The target was an S4 domain protein.

Target sequence: MMAAWQEHIAENSKMDRIRLDKWLWAARFYKTRSLAVQEIGKGRVFVNDQAAKPSREVAAGDHITIRKEDPALQVRVVAVSGVRGPAPVARLLYEETPDSIAARERAAEMRRLAPEPALGIETGRPTKRDRRLIDQMRGKS

Starting minibinder: SESRRELGVLIYLLAKRDPGIKKDVDQAIRAGYVTREMVEFGRRFAERNRIETTEEFFRLYREAQQ

The two are predicted to dock like this:
């Protein structure tokens, strides 16, 4: 059984590959393929720790880092798909790395421990208070 | 095909690690993107070859290509 498995892998040494932009869209990291291309062009996506072009091919086992938010999300490609299915299917295409999970959890803990700056100032946009006032004027429910 | 067999192994290993993924697998099967036979093949293959994680699978896969 082990020998047959090893022979199977050796015979199929070239796993399927797909463009990075298409894979990101299929995996539902971006709503459209064009948005994926734009975000890659902004230098927000890395493949195996290297800056990538939208046409960069990726395969199962590759690591992809997405610097859309802080901290960055890092995943390992589990499957290559050119089809954008529903969310449960897209969820099967990747696995978040342990380091990525730990970073996200640490950041969440730090937000809970930072009372004043986290509550009002950091957005630079209308505050939660501003939004609440707008909702109240609309007859909130 | 051969890529679908490898996918079955990886999907089984994902679901083994994360109960939330098991629900996603069931939904993917119901929607026709994955078959139960494919995942069952993955289970048998992983158990026979004592493959416990996706990381181990990729390591062994890479070694077999040497």
């Amino acid at each position: 059984m082990m020998a047959a498995w090893q022979e199977h892998i050796a015979e199929n040494s070239k796993m399927d590959r797909i463009r990075l932009d298409k894979w990101l869209w299929a995996a539902r990291f971006y709503k459209t393929r064009s948005l994926a291309v734009q975000e890659i062009g902004k230098g927000r996506v890395f493949v195996n720790d290297q800056a990538a072009k939208p046409s960069r091919e990726v395969a199962a086992g590759d690591h992809i880092t997405i610097r859309k938010e802080d901290p960055a999300l890092q995943v390992r490609v589990v499957a290559v798909s050119g089809v954008r299915g529903p969310a449960p299917v897209a969820r099967l295409l990747y696995e978040e790395t342990p380091d990525s999970i730990a970073a996200r959890e640490r950041a969440a803990e730090m937000r809970r421990l930072a009372p004043e700056p986290a509550l009002g100032i950091e957005t630079g946009r209308p505050t939660k208070r501003d939004r609440r006032l707008i909702d109240q004027m609309r007859g909130k429910s | 095909s051969e890529s679908r067999r490898e996918l079955g192994v990886l999907i089984y290993l994902l679901a083994k690690r994360d109960p939330g993924i098991k629900k996603d697998v069931d939904q993917a099967i119901r929607a026709g993107y994955v078959t139960r036979e494919m995942v069952e093949f993955g289970r048998r293959f992983a158990e026979r070859n004592r493959i416990e994680t996706t990381e181990e699978f990729f390591r062994l896969y890479r070694e077999a290509q040497q």

All structures here, and all verdicts on whether a mutation strengthened, weakened or preserved binding, were computed rather than measured.

The first candidate paired I21L with F58V. Binder I21, in helix 2, rested against target R91, while F58, in helix 4, covered target A60, G61 and R76. Given these mutations, the binder was predicted to bind far worse than the start, which remained the running best. No reliable pose emerged, so the cause was unclear, though valine may have been too small to replace the ring.

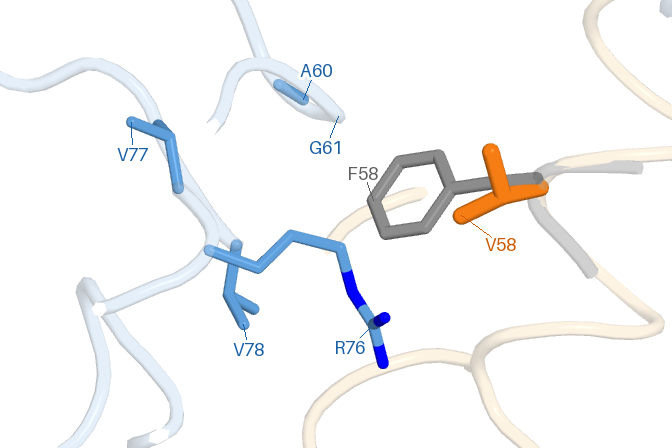
F58V laid onto the earlier pose, with the old side chain gray, the new one orange, and target A60, G61 and R76 blue. Each close-up shows one of several predicted models, with close polar atoms joined by dashes; the text counts only contacts that most of the models share.

Next came E6Q and L14R in helix 1, where E6 touched target I9 and L14 lay against target V78, L92 and E95. The modeled complex suggested tighter binding, and the pair joined the running best. Q6 only grazed the target, but R14 hydrogen-bonded to the backbone of target R91, L92 and Y94. Arginine plausibly suited this spot because its stem can pack while its tip reaches carbonyls. Elsewhere, binder L7 and I11 gained packing and R17 lost a salt bridge.

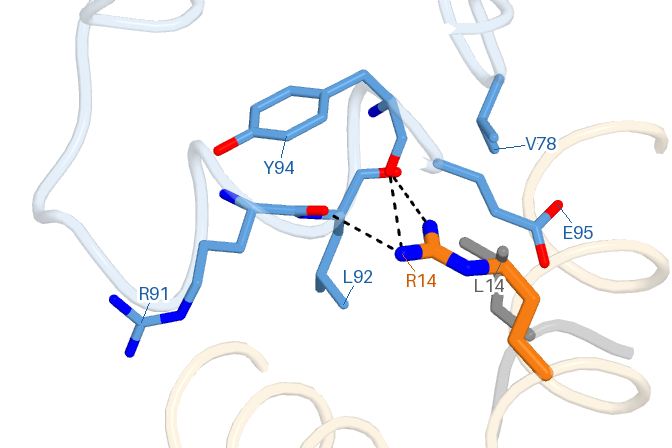
L14R among target V78, R91, L92, Y94 and E95.

Q6V and Q27R replaced one glutamine that brushed target M15 and A60 and another, in helix 2, that leaned on target P88. When evaluated, they badly hurt predicted binding. V6 made little contact, while R27 still met P88 but sat near target R91, suggesting repulsion between the positive charges.

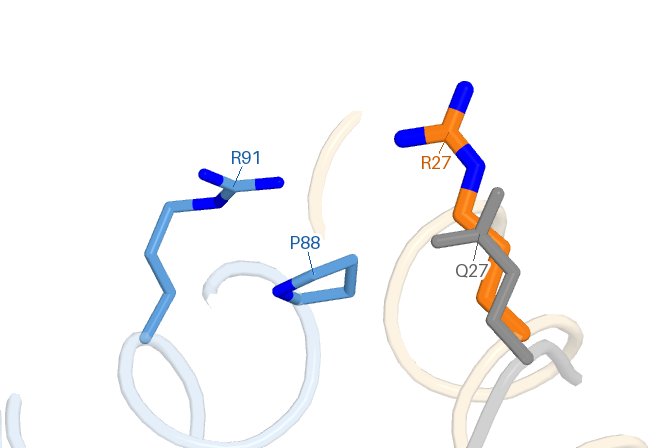
Q27R beside target P88 and R91.

I11V and I21M changed two isoleucines facing target L92, the first firmly and the second faintly. The predicted outcome against the running best was a loss. Both replacements touched L92, but binder L7 lost target A79 and binder V25 lost L92, so the pair may have disturbed the neighboring packing.

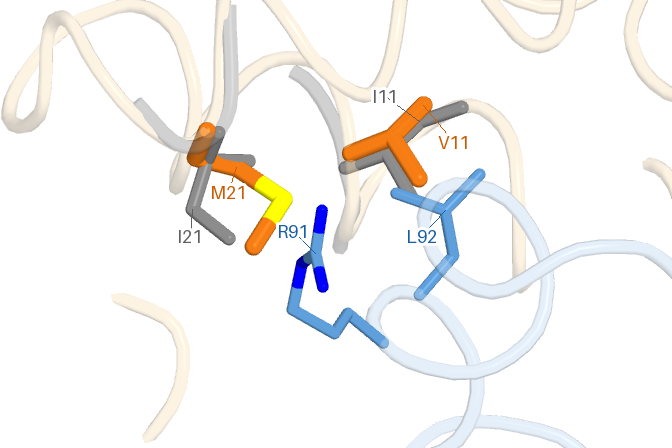
I11V and I21M near target R91 and L92.

The next candidate combined R5E, at a helix 1 residue touching target H8, with F58I, at the ring over target A60, G61 and R76. With these, the binder was expected to bind worse. E5 found no lasting partner, and I58 held only A60. A short, branched side chain probably could not span that patch.

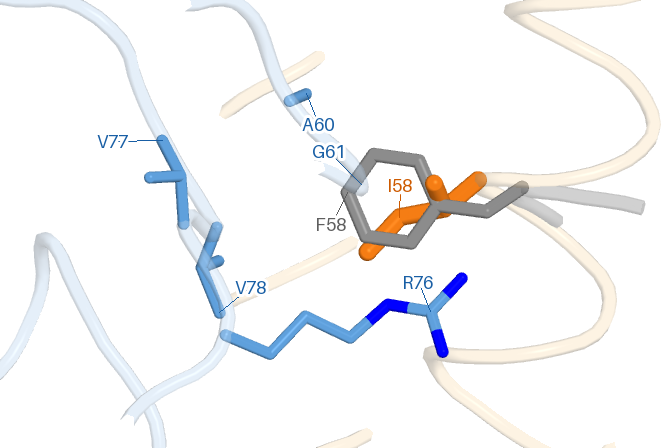
F58I facing target A60, G61 and R76.

N49L and F57M altered two residues that lay against target W5, from helices 3 and 4. N49 also touched target M2 and hydrogen-bonded to its backbone. The model pointed to looser binding. L49 kept only the M2 packing, and M57 had no stable contact. Leucine's side chain cannot hydrogen-bond, and losing hold of the tryptophan may have added to the cost.

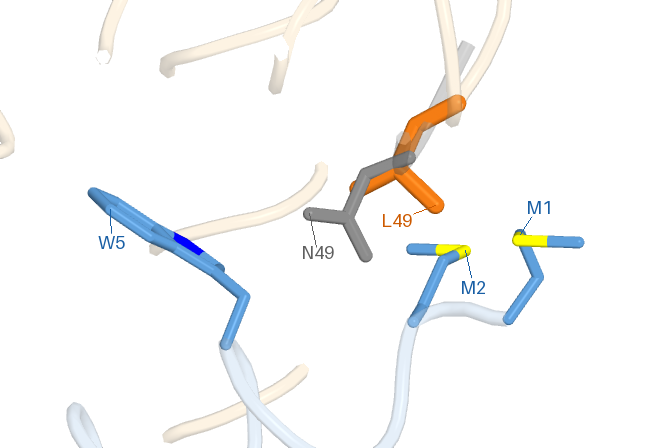
N49L alongside target M1, M2 and W5.

I11F enlarged a residue touching target L92, while Y61F removed the hydroxyl from a helix 4 tyrosine lying against target W5, I9 and M15. Together they hurt computed binding. F11 still reached L92, and F61 met target I9, S13 and M15. However, binder R14, T54 and F57 each lost an interaction, hinting at a poorer fit beyond the mutated sites.

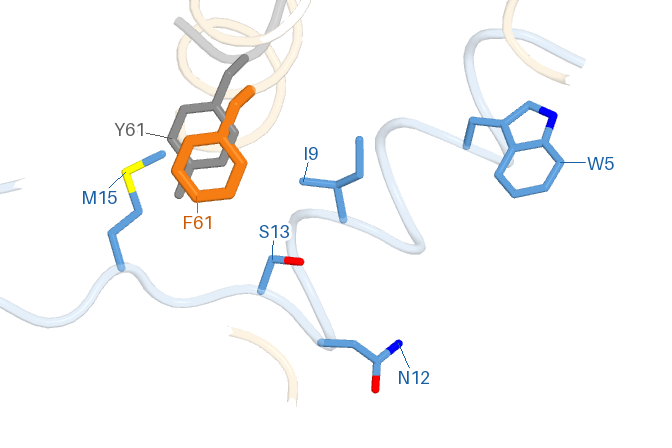
Y61F among target W5, I9, S13 and M15.

R14Y replaced the arginine bonded to the backbone of target R91, L92 and Y94, and A64W replaced a helix 4 alanine touching target Q6 and I9. The predicted result was a large loss. The binder could not be placed with confidence; crowding by either bulky ring was one possible cause.

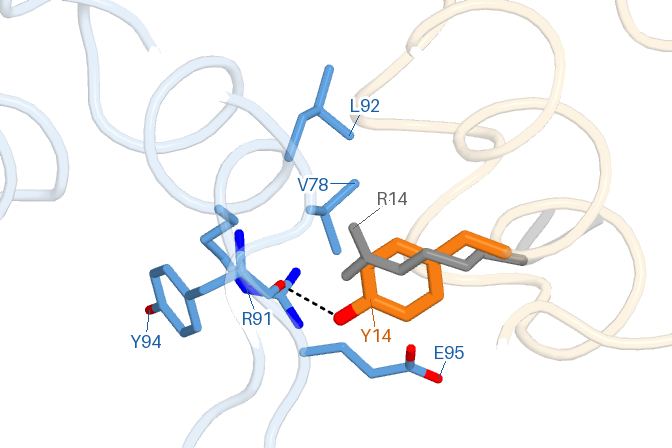
R14Y with target V78, R91, L92, Y94 and E95.

D24E came with Q65F. In helix 2, D24 touched target P88 and L92 and formed a salt bridge with target R91; in helix 4, Q65 touched target I9. So changed, the binder was predicted to bind much worse. Glutamate keeps the charge at a longer reach, but without a dependable pose, contacts could not explain the drop.

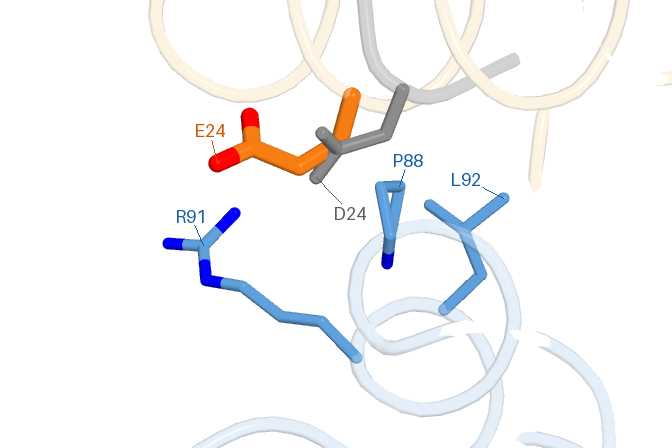
D24E near target P88, R91 and L92.

L7I and R14M both fell in helix 1. L7 touched target A79, and R14 lay on target V78 and E95 while making its backbone bonds. The modeled complex suggested essentially unchanged binding, so the running best stayed. I7 kept A79, and M14 packed against target V78, L92 and E95. Methionine's long, flexible chain may have offset the missing hydrogen bonds.

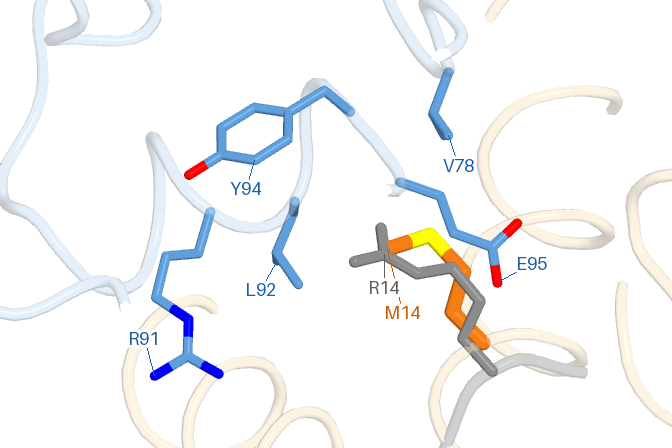
R14M beside target V78, L92 and E95.

Y33L and Y61R replaced two tyrosines, one in a loop against target G85, P86 and V89, the other against target W5, I9 and M15. The pair helped predicted binding and was carried forward. L33 settled against target V89 and L93, a plausible hydrophobic match, while R61 kept I9 and hydrogen-bonded to the backbone of target A60. Binder R17 also regained its salt bridge with target E95. Either mutation could have driven the gain.

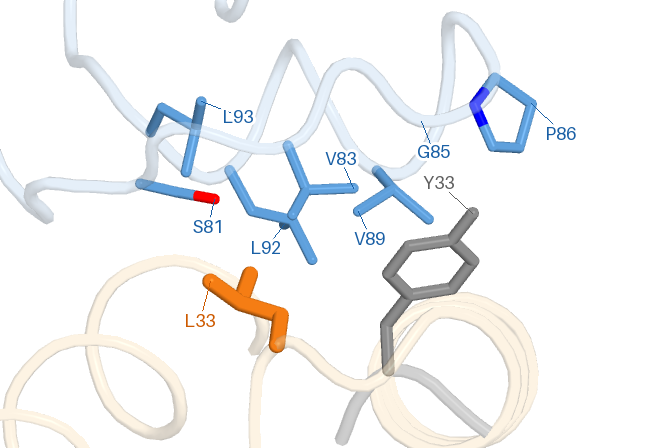
Y33L among target G85, P86, V89 and L93.

A15F enlarged a helix 1 alanine that skimmed target L92, and R61V shortened the arginine reaching target I9 and A60. Against the running best, the computed outcome was a heavy loss, with no trustworthy pose. Valine's side chain could not have kept the A60 bond, and phenylalanine may have lacked room.

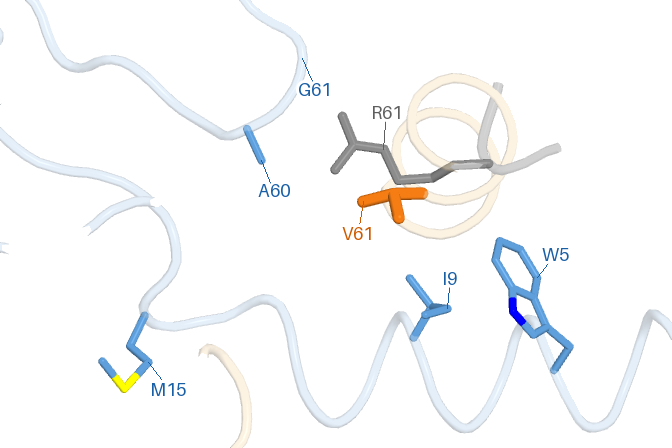
R61V with target I9, M15 and A60.

A15M revisited the alanine beside target L92, together with E55L, at a helix 4 residue lightly touching target R76 and P98. With both, the binder was expected to bind far worse. No convincing complex formed, and such faint original contacts did not explain why.

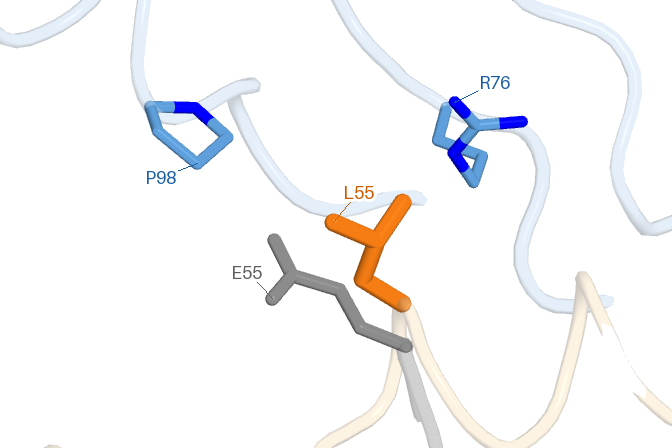
E55L near target R76 and P98.

S3T altered a helix 1 serine grazing target D16, while F58G removed the ring over target A60, G61 and R76. Modeling suggested much looser binding and gave no reliable pose. Glycine would presumably leave that patch uncovered and can destabilize helices, though its effect was not separated from that of S3T.

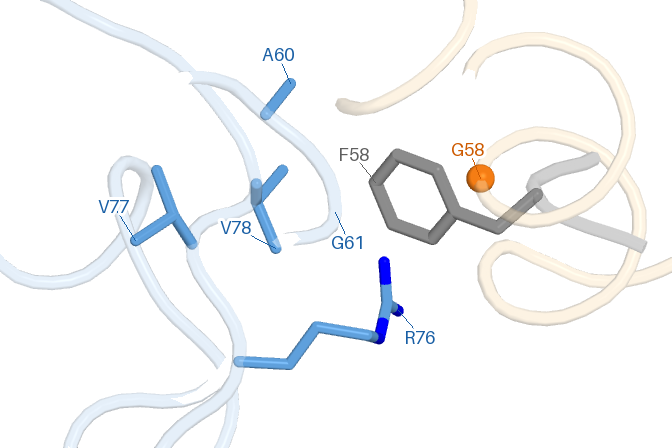
F58G facing target A60, G61 and R76.

Another candidate paired L7F with R14M. L7 touched only target A79, while R14 lay against target V78, L92 and E95 and bonded to the backbone of target R91 and Y94. On evaluation, the pair improved predicted binding and entered the running best. The pose shifted, with F7 spanning target V78, A79 and L92 and M14 holding V78 and E95. The contrast with L7I plus R14M suggested that the ring filled this hydrophobic patch better, although that earlier candidate also differed at positions 33 and 61.

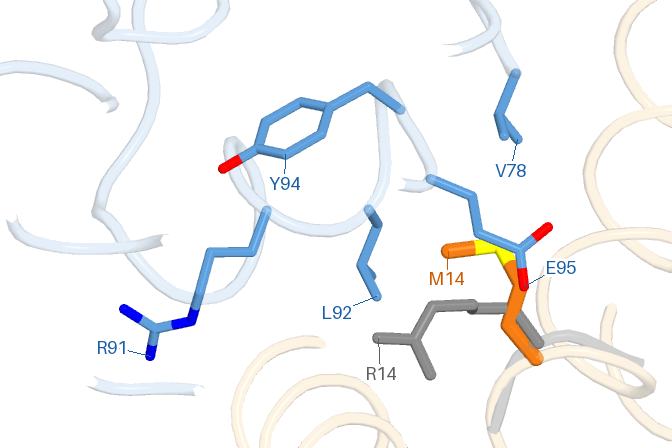
R14M near target V78, L92 and E95, with the old binder laid onto the new pose.

M14L and F58W changed the methionine on target V78 and E95 and the ring on target A60, G61 and R76. The predicted outcome was a loss. In a shifted pose, W58 kept the same partners, but L14 lost V78, binder I11 lost target L92, and binder R62 approached target R76. Thinner packing and charge repulsion may both have contributed.

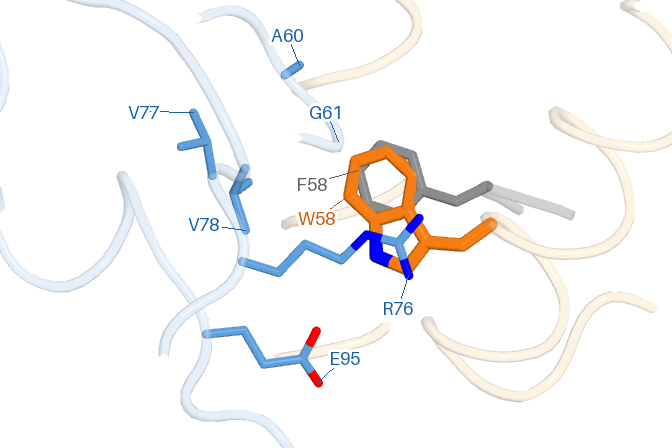
F58W beside target A60, G61 and R76.

D24E and R61V were then combined. D24 touched target P88 and paired with target R91, and R61 bonded to the backbone of target A60. Given these mutations, the binder was predicted to bind far worse, and its position was uncertain. Each had appeared in an earlier steep loss, consistent with these polar contacts mattering, but neither was tested alone.

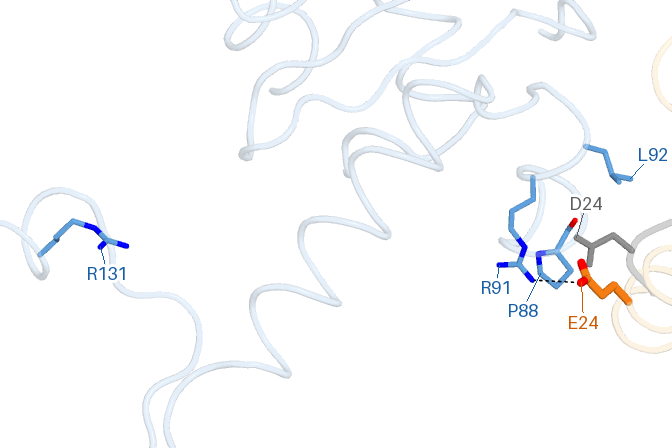
D24E with target P88, R91, L92 and R131.

D24Y replaced the same aspartate beside target P88 and R91, while E37L changed a helix 3 residue with no lasting target contact. The modeled complex suggested weaker binding. The pose moved, and L37 still had no steady partner. Y24 touched P88 and R91 but could not form the salt bridge, a likely cost.

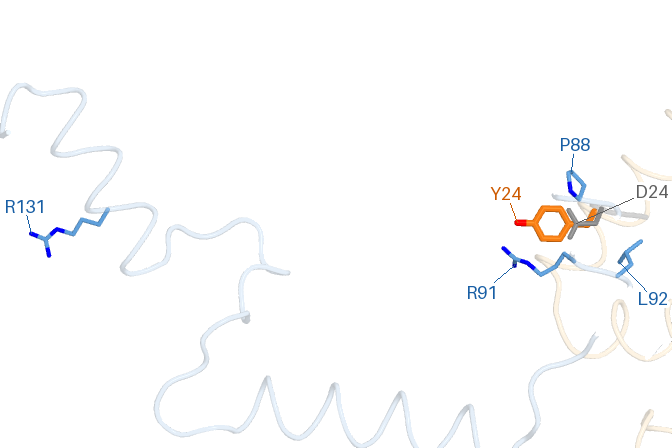
D24Y with target P88, R91, L92 and R131.

The best design overall carried E6Q, L7F, L14M, Y33L and Y61R, and was predicted to bind far better than the start.

Its sequence: SESRRQFGVLIYLMAKRDPGIKKDVDQAIRAGLVTREMVEFGRRFAERNRIETTEEFFRLRREAQQ

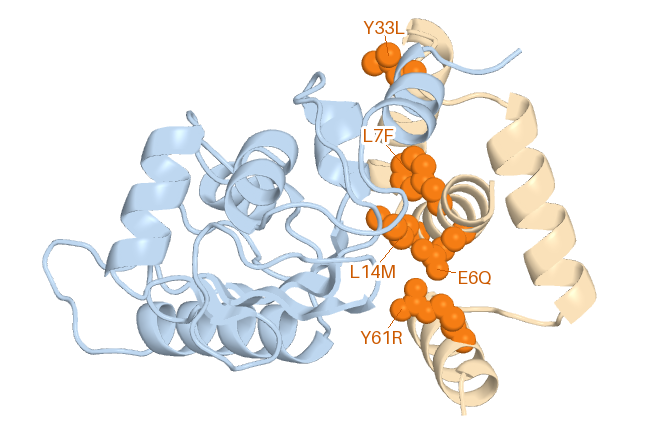
The final complex, with the target pale blue, the binder pale orange and the side chains that differ from the start as orange spheres.

The predictions favored hydrophobic cover for target V78, A79 and L92, supplied by binder F7, L10, I11, V25 and a long, flexible residue at 14, either methionine or arginine. Binder L33 extended that cover to target P86 and V89. Over target A60, G61 and R76 they favored phenylalanine at binder position 58, since every candidate with something smaller or larger there fared worse.

Around this packing, they favored polar anchors: binder D24 paired with target R91, binder R17 and T54 with target E95, and binder R61 with the backbone of target A60. They disfavored candidates with a positive charge at binder position 27, a replacement for D24, valine at 61 or extra bulk at 15. Because mutations always came in pairs, each single-position preference remains an inference.